# Side-chain edits in a minibinder against a Chloroflexota glutaredoxin domain-containing protein

The starting design is an 81-residue helical minibinder that rests its third and fourth helices against a glutaredoxin domain-containing protein from Chloroflexota. All structures and binding outcomes here are computed predictions, and none comes from an experiment.

Target, possibly one domain of the full protein: MTQPTSEIVMYTHPDCPFSAAAKMDYRRNKTPYTEIDLGQQPEKIPELTALTNGERITPVIVEGSQVTIGFKGQY

Starting binder: SNYVAEFRRIRKAKSISEIARQLRRLIARILKALDPNEPEDRIAINALRLIRRELRKAGGKDEKAIRKLANKVQVVLEAMQ

In silico complex, binder last:
């Protein structure tokens, strides 16, 4: 049984300004997160598209069972 | 800082090539002012450097590309405030 994690995972892309905005907001608020930069790890794109029903949308923010697509509703 | 105000003035320029030129100048000034040792500044630096590279590739005539890049600058500047 996998232990629940409180870690926040953020899927980002370097060409995505909303990904940059999300990172800056989380850091300013001192909210820790783990970044998965899909420009650096393109092999993780299937993880992203599994969360977005097939779409290449960033950012995607995962905390436990909660999946948030976009930042403040923008992507 | 008044970067957002300056950006708004740039958007009102009379030609797309002037918008592109003034955006590149604004980005260069911001990059000079940011501290690469501060993690939040580094995020903005990386984003702005990529936008600058794309602005250089678009040149002064690709209105669709330049307006898309201007919108990306606005998103980053607002996040910096």
């Amino acid at each position: 049984m996998t232990q629940p994690t409180s870690e926040i995972v953020m899927y980002t892309h370097p060409d995505c300004p909303f990904s940059a905005a999300a990172k800056m907001d989380y850091r300013r608020n001192k909210t820790p997160y783990t970044e998965i930069d899909l420009g650096q790890q393109p092999e993780k794109i299937p993880e992203l598209t599994a969360l977005t029903n097939g779409e290449r949308i960033t950012p995607v923010i995962v905390e436990g069972s909660q999946v948030t697509i976009g930042f403040k509703g923008q992507y | 800082s008044n970067y957002v105000a300056e950006f708004r003035r740039i958007r009102k320029a009379k030609s797309i090539s002037e918008i592109a030129r003034q955006l590149r100048r604004l980005i260069a000034r911001i990059l000079k002012a940011l501290d690469p040792n501060e993690p939040e500044d580094r995020i903005a630096i990386n984003a702005l450097r990529l936008i600058r590279r794309e602005l250089r590739k678009a040149g002064g005539k690709d209105e669709k590309a330049i307006r898309k890049l201007a919108n990306k600058v606005q998103v980053v500047l607002e996040a910096m405030q």

On binder helix 3, P39, E40, I43 and A44 cover a helical stretch of the target comprising A20, K23, M24, R27 and R28, while binder L50 meets target loop residue P14. On helix 4, K72, V75 and A79 run from target D15, P17 and F18 to A21 and M24. The binder's C-terminal backbone hydrogen-bonds to target R28. Each variant is built from, and compared with, the best design so far, called the reference.

## 1. E40W

Binder E40, on helix 3, lies against target M24 and forms a salt bridge with R28. With tryptophan here, the ranking is essentially unchanged, and the reference stays. W40 keeps M24 but loses R28, and the pose shifts, bringing binder R24, I27 and A28 against target P17. These new contacts may offset the lost charge pair.

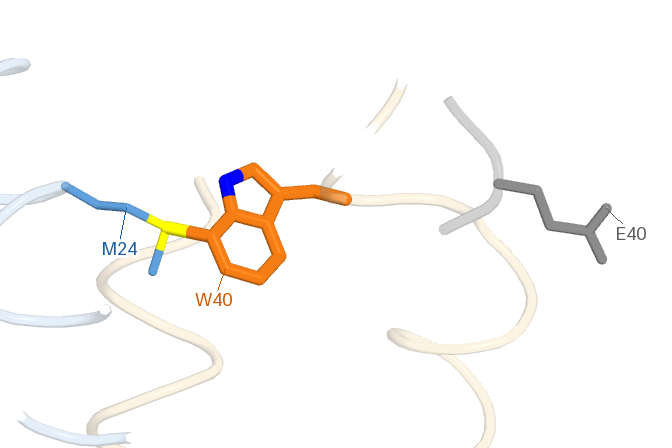
E40W beside target M24, with the old binder overlaid on the new pose, the old side chain gray, the new one orange and the target blue. Each close-up shows one of several predicted models, with close polar atoms joined by dashes; a bond that most other predictions lack is treated as absent in the text.

## 2. I43T

Threonine replaces binder I43, a helix 3 residue touching target A20, K23 and M24. Predicted affinity decreases sharply. No reliable pose emerges, perhaps because a smaller, more polar side chain covers this patch poorly.

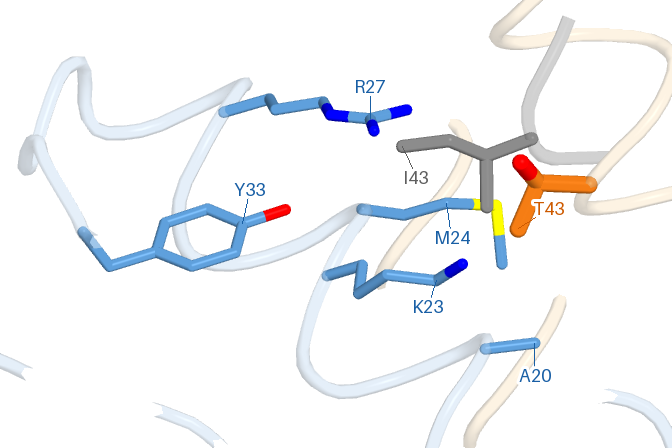
I43T with target A20, K23, M24, R27 and Y33.

## 3. A44I

Binder A44, which meets target M24 from helix 3, becomes isoleucine. The variant ranks far lower. Its placement is uncertain, but a branched side chain may be too bulky so close to M24.

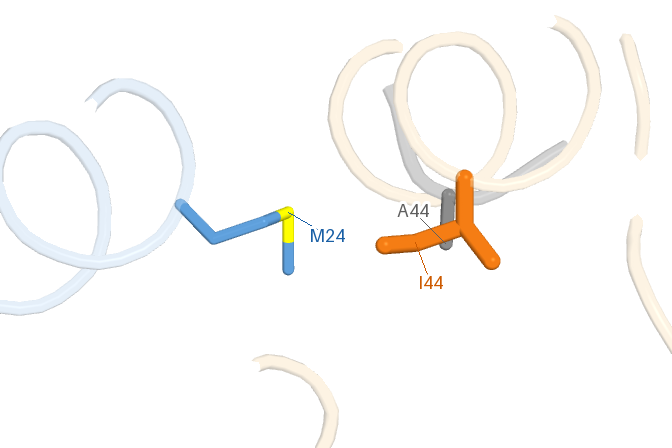
A44I next to target M24.

## 4. I43V

Valine trims one carbon from binder I43, where it contacts target A20, K23 and M24. The predicted loss is large, with no dependable binding mode. Because valine is still nonpolar, the result suggests that reach matters here in the starting design.

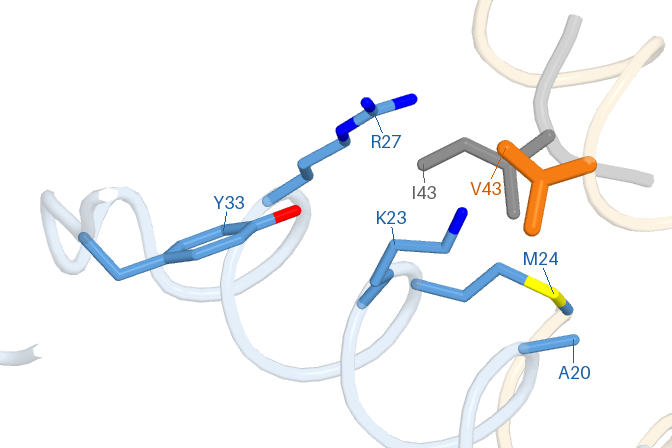
I43V among target A20, K23, M24, R27 and Y33.

## 5. A33G and V75D

These edits alter binder A33, on helix 2 with no consistent target contact, and V75, on helix 4 against target P17 and F18. The pair ranks much lower and cannot be placed with confidence. Aspartate may be costly beside nonpolar rings, and glycine may weaken its helix, but the effects are not separated.

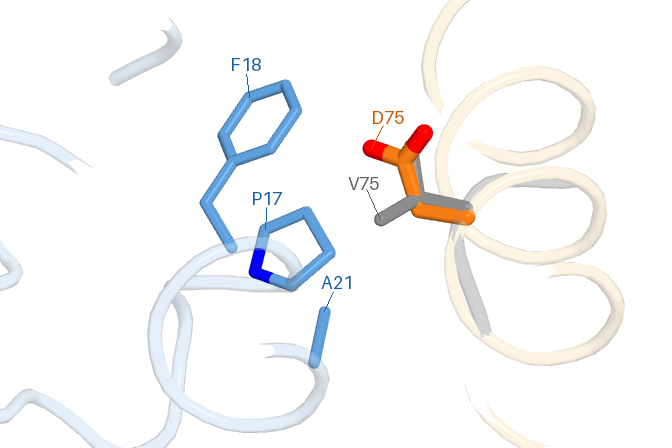
V75D, overlaid on the earlier pose, with target P17, F18 and A21.

## 6. V76A

Binder V76, on helix 4, only grazes target P17 and M24. Shortening it to alanine brings a large predicted loss and leaves the pose unresolved. Such light contacts do not explain the size of the effect.

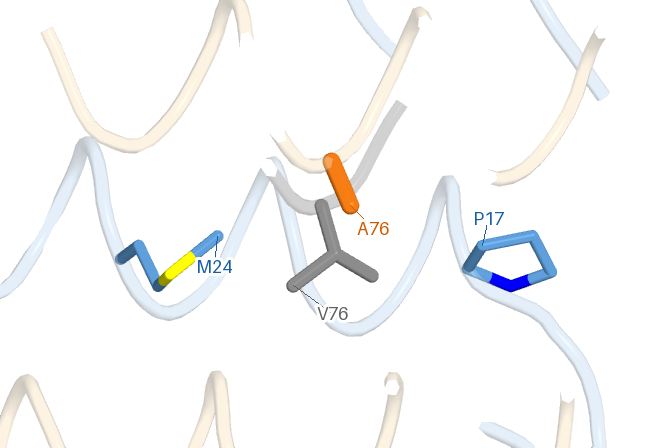
V76A near target P17 and M24.

## 7. A79R

Arginine replaces binder A79 on helix 4, which sits against target A21 and M24 and bonds through its backbone to R28. Predicted affinity decreases steeply, and no trustworthy pose results. A long, positive side chain may fit badly near the target's own arginines.

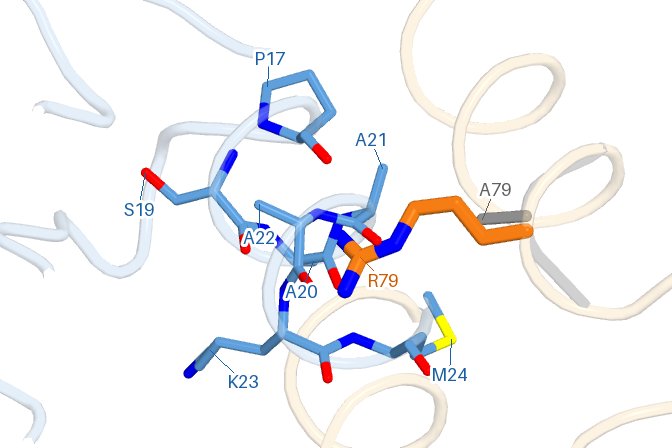
A79R, overlaid on the earlier pose, with target P17 and S19 through M24.

## 8. E40D and A44Q

Binder E40, which touches target M24 and pairs with R28, is shortened, while binder A44, also on M24, is lengthened. This variant ranks far below the reference and has no well-defined pose. A weakened salt bridge or crowding at M24 could each be responsible.

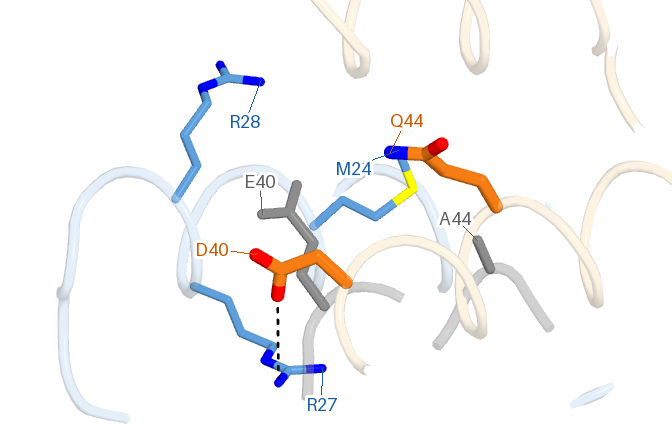
E40D and A44Q with target M24, R27 and R28.

## 9. E40F and A79E

Phenylalanine replaces binder E40, the salt-bridge partner of target R28, and glutamate replaces binder A79, beside target A21 and M24. The result is a large predicted gain, and both edits enter the reference.

F40 lies against target M24, R27 and R28, where its ring plausibly suits the methionine and the arginines' hydrocarbon stems. E79 retains alanine's contacts and reaches target F71, although it also approaches the negative charge of target D25. Broader packing may outweigh that repulsion, but neither edit can be credited alone.

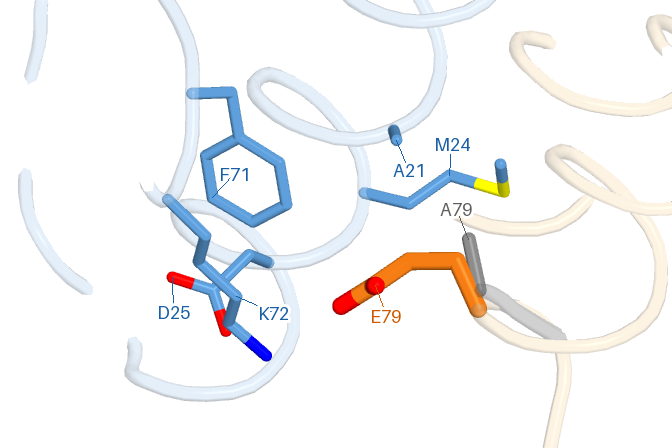
A79E with target A21, M24, D25, F71 and K72.

## 10. I43D

Binder I43, still against target A20, K23 and M24, becomes aspartate. The variant ranks lower. D43 forms a salt bridge with K23 but leaves A20, and binder F40 and K72 lose their links to target R28 and D15, respectively. Despite new contacts elsewhere, the charge pair seems a poor substitute for isoleucine's nonpolar bulk. The threonine and valine edits had a different reference, so their larger losses are not directly comparable.

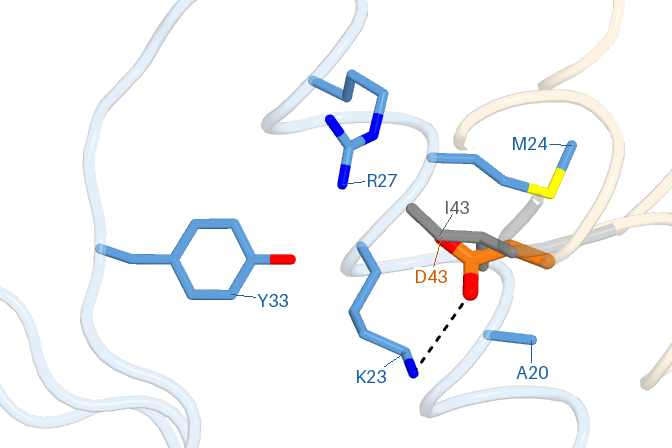
I43D with target A20, K23, M24, R27 and Y33.

## 11. K72D

On helix 4, binder K72 hydrogen-bonds to the backbone of target D15 and touches P17. Reversing its charge greatly decreases predicted affinity. The binder adopts a different pose, with D72 against target F18. A short carboxylate cannot donate lysine's hydrogen bond and probably suits this nonpolar surface poorly.

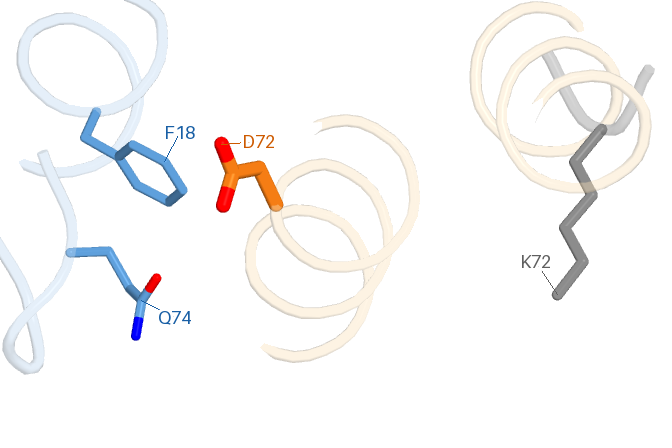
K72D with target F18 and Q74, the old binder overlaid on the new pose.

## 12. K72L

Leucine replaces the same binder lysine, beside target D15 and P17. This variant ranks higher and becomes the reference. In a shifted pose, L72 nestles among target P17, F18, A21 and F71. Binder I43 moves from target A20 and K23 to R27, and binder A47 now meets target A20. Taken with the aspartate result, this suggests that position 72 benefits more from hydrophobic packing than from either charge.

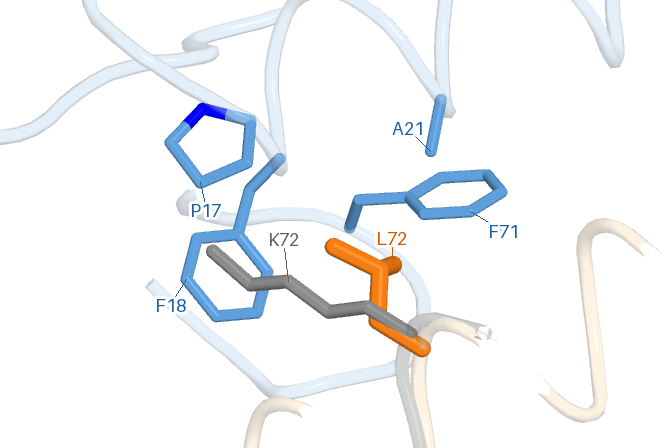
K72L with target P17, F18, A21 and F71, the old binder overlaid on the new pose.

## 13. M80D

Binder M80, at the end of helix 4, just brushes target M24. Aspartate here produces a large predicted loss. D80 makes only marginal contact with target R28, while binder R53 and E79 come away from target D15 and D25, respectively. The cost may lie in this wider rearrangement, since the local contacts explain little.

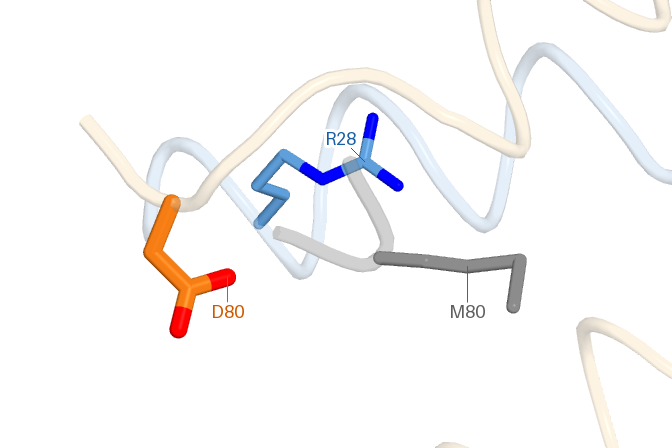
M80D near target R28, the old binder overlaid on the new pose.

## 14. V76L

Binder V76, now resting on target M24, is enlarged to leucine. Predicted affinity decreases, even though L76 keeps M24 and adds target A21. The contacts do not account for this, but the earlier alanine result hints that valine's size or shape fits best.

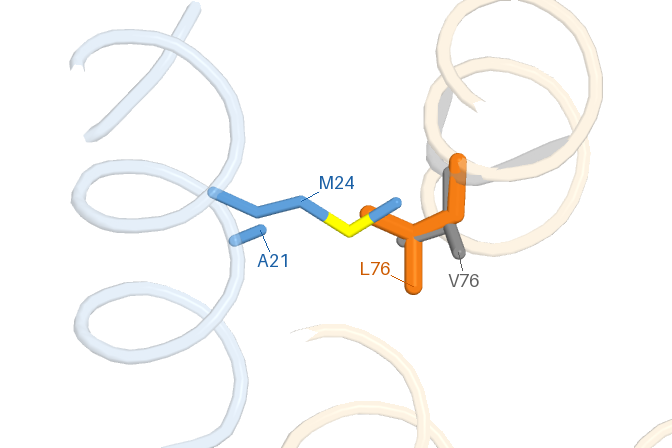
V76L beside target A21 and M24.

## 15. A47V

Valine replaces binder A47, which touches target A20 from helix 3. The edit gives a predicted gain and is carried forward. V47 spans target A20, A21 and M24, and binder K68 gains contact with target Q74. The added methyl groups probably fill space left by the target's small alanines.

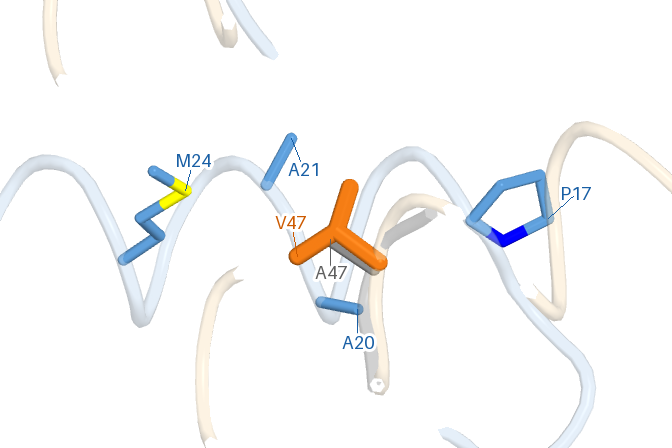
A47V with target P17, A20, A21 and M24.

## 16. K68L

Binder K68, on helix 4, lies along target F18 and Q74 and hydrogen-bonds to the backbone of Y75. The leucine variant ranks lower. L68 preserves the packing but loses the bond, which suggests that lysine's amino group is useful at this loop.

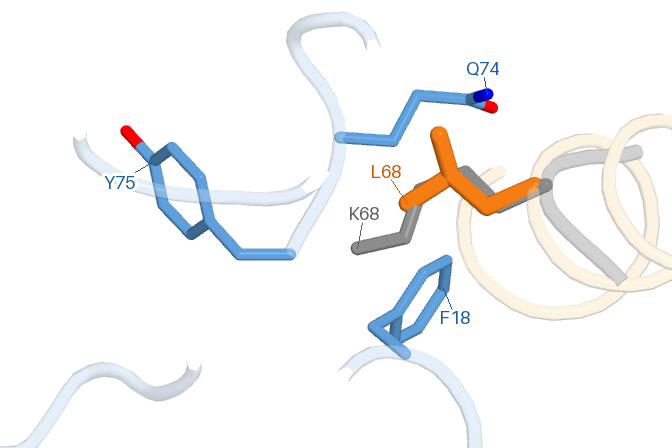
K68L with target F18, Q74 and Y75.

## 17. I51V and E54F

Both edits fall on binder helix 3, where I51 skims target P17 and E54 rests against it. Together they cause a large predicted loss. V51 and F54 touch P17 much as before, but binder R53 loses its packing and hydrogen bond with target D15. Glutamate may help orient that neighboring arginine, although either edit could be responsible.

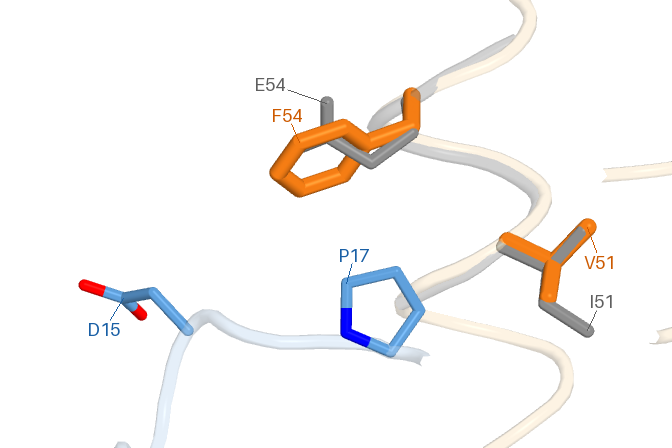
I51V and E54F with target D15 and P17.

## The final design and what the predictions favor

The best design overall is variant 15, carrying E40F, A47V, K72L and A79E. It ranks far higher than the start, and its interface is modelled with confidence.

Final binder: SNYVAEFRRIRKAKSISEIARQLRRLIARILKALDPNEPFDRIAINVLRLIRRELRKAGGKDEKAIRKLANLVQVVLEEMQ

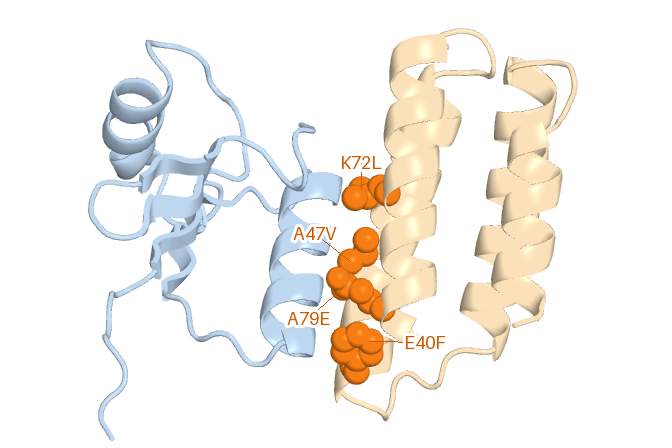
The final complex, with the target pale blue, the binder pale orange and side chains that differ from the start as orange spheres.

The predictions favor closely fitted nonpolar side chains over target P17, F18, A20, A21, M24 and F71. On the binder, these are isoleucine at 43, valines at 47, 75 and 76, and leucine at 72. An aromatic ring at 40 and glutamate at 79 are favored as a pair.

Polar contacts border this core. Binder K68 bonds to the backbone of target Y75, and lysine outranks leucine there. Binder R53 pairs with target D15, binder N71 bonds to target Q74, and the binder's terminal backbone holds target R28, although no edit isolates these contacts.

The predictions disfavor aspartate at binder positions 43, 72 and 80, smaller residues at 43, and either alanine or leucine at 76. In the starting design, they also disfavor isoleucine at 44 and arginine at 79. Added hydrophobic bulk appears to help where it fits the target's surface and spares the polar contacts that matter around it.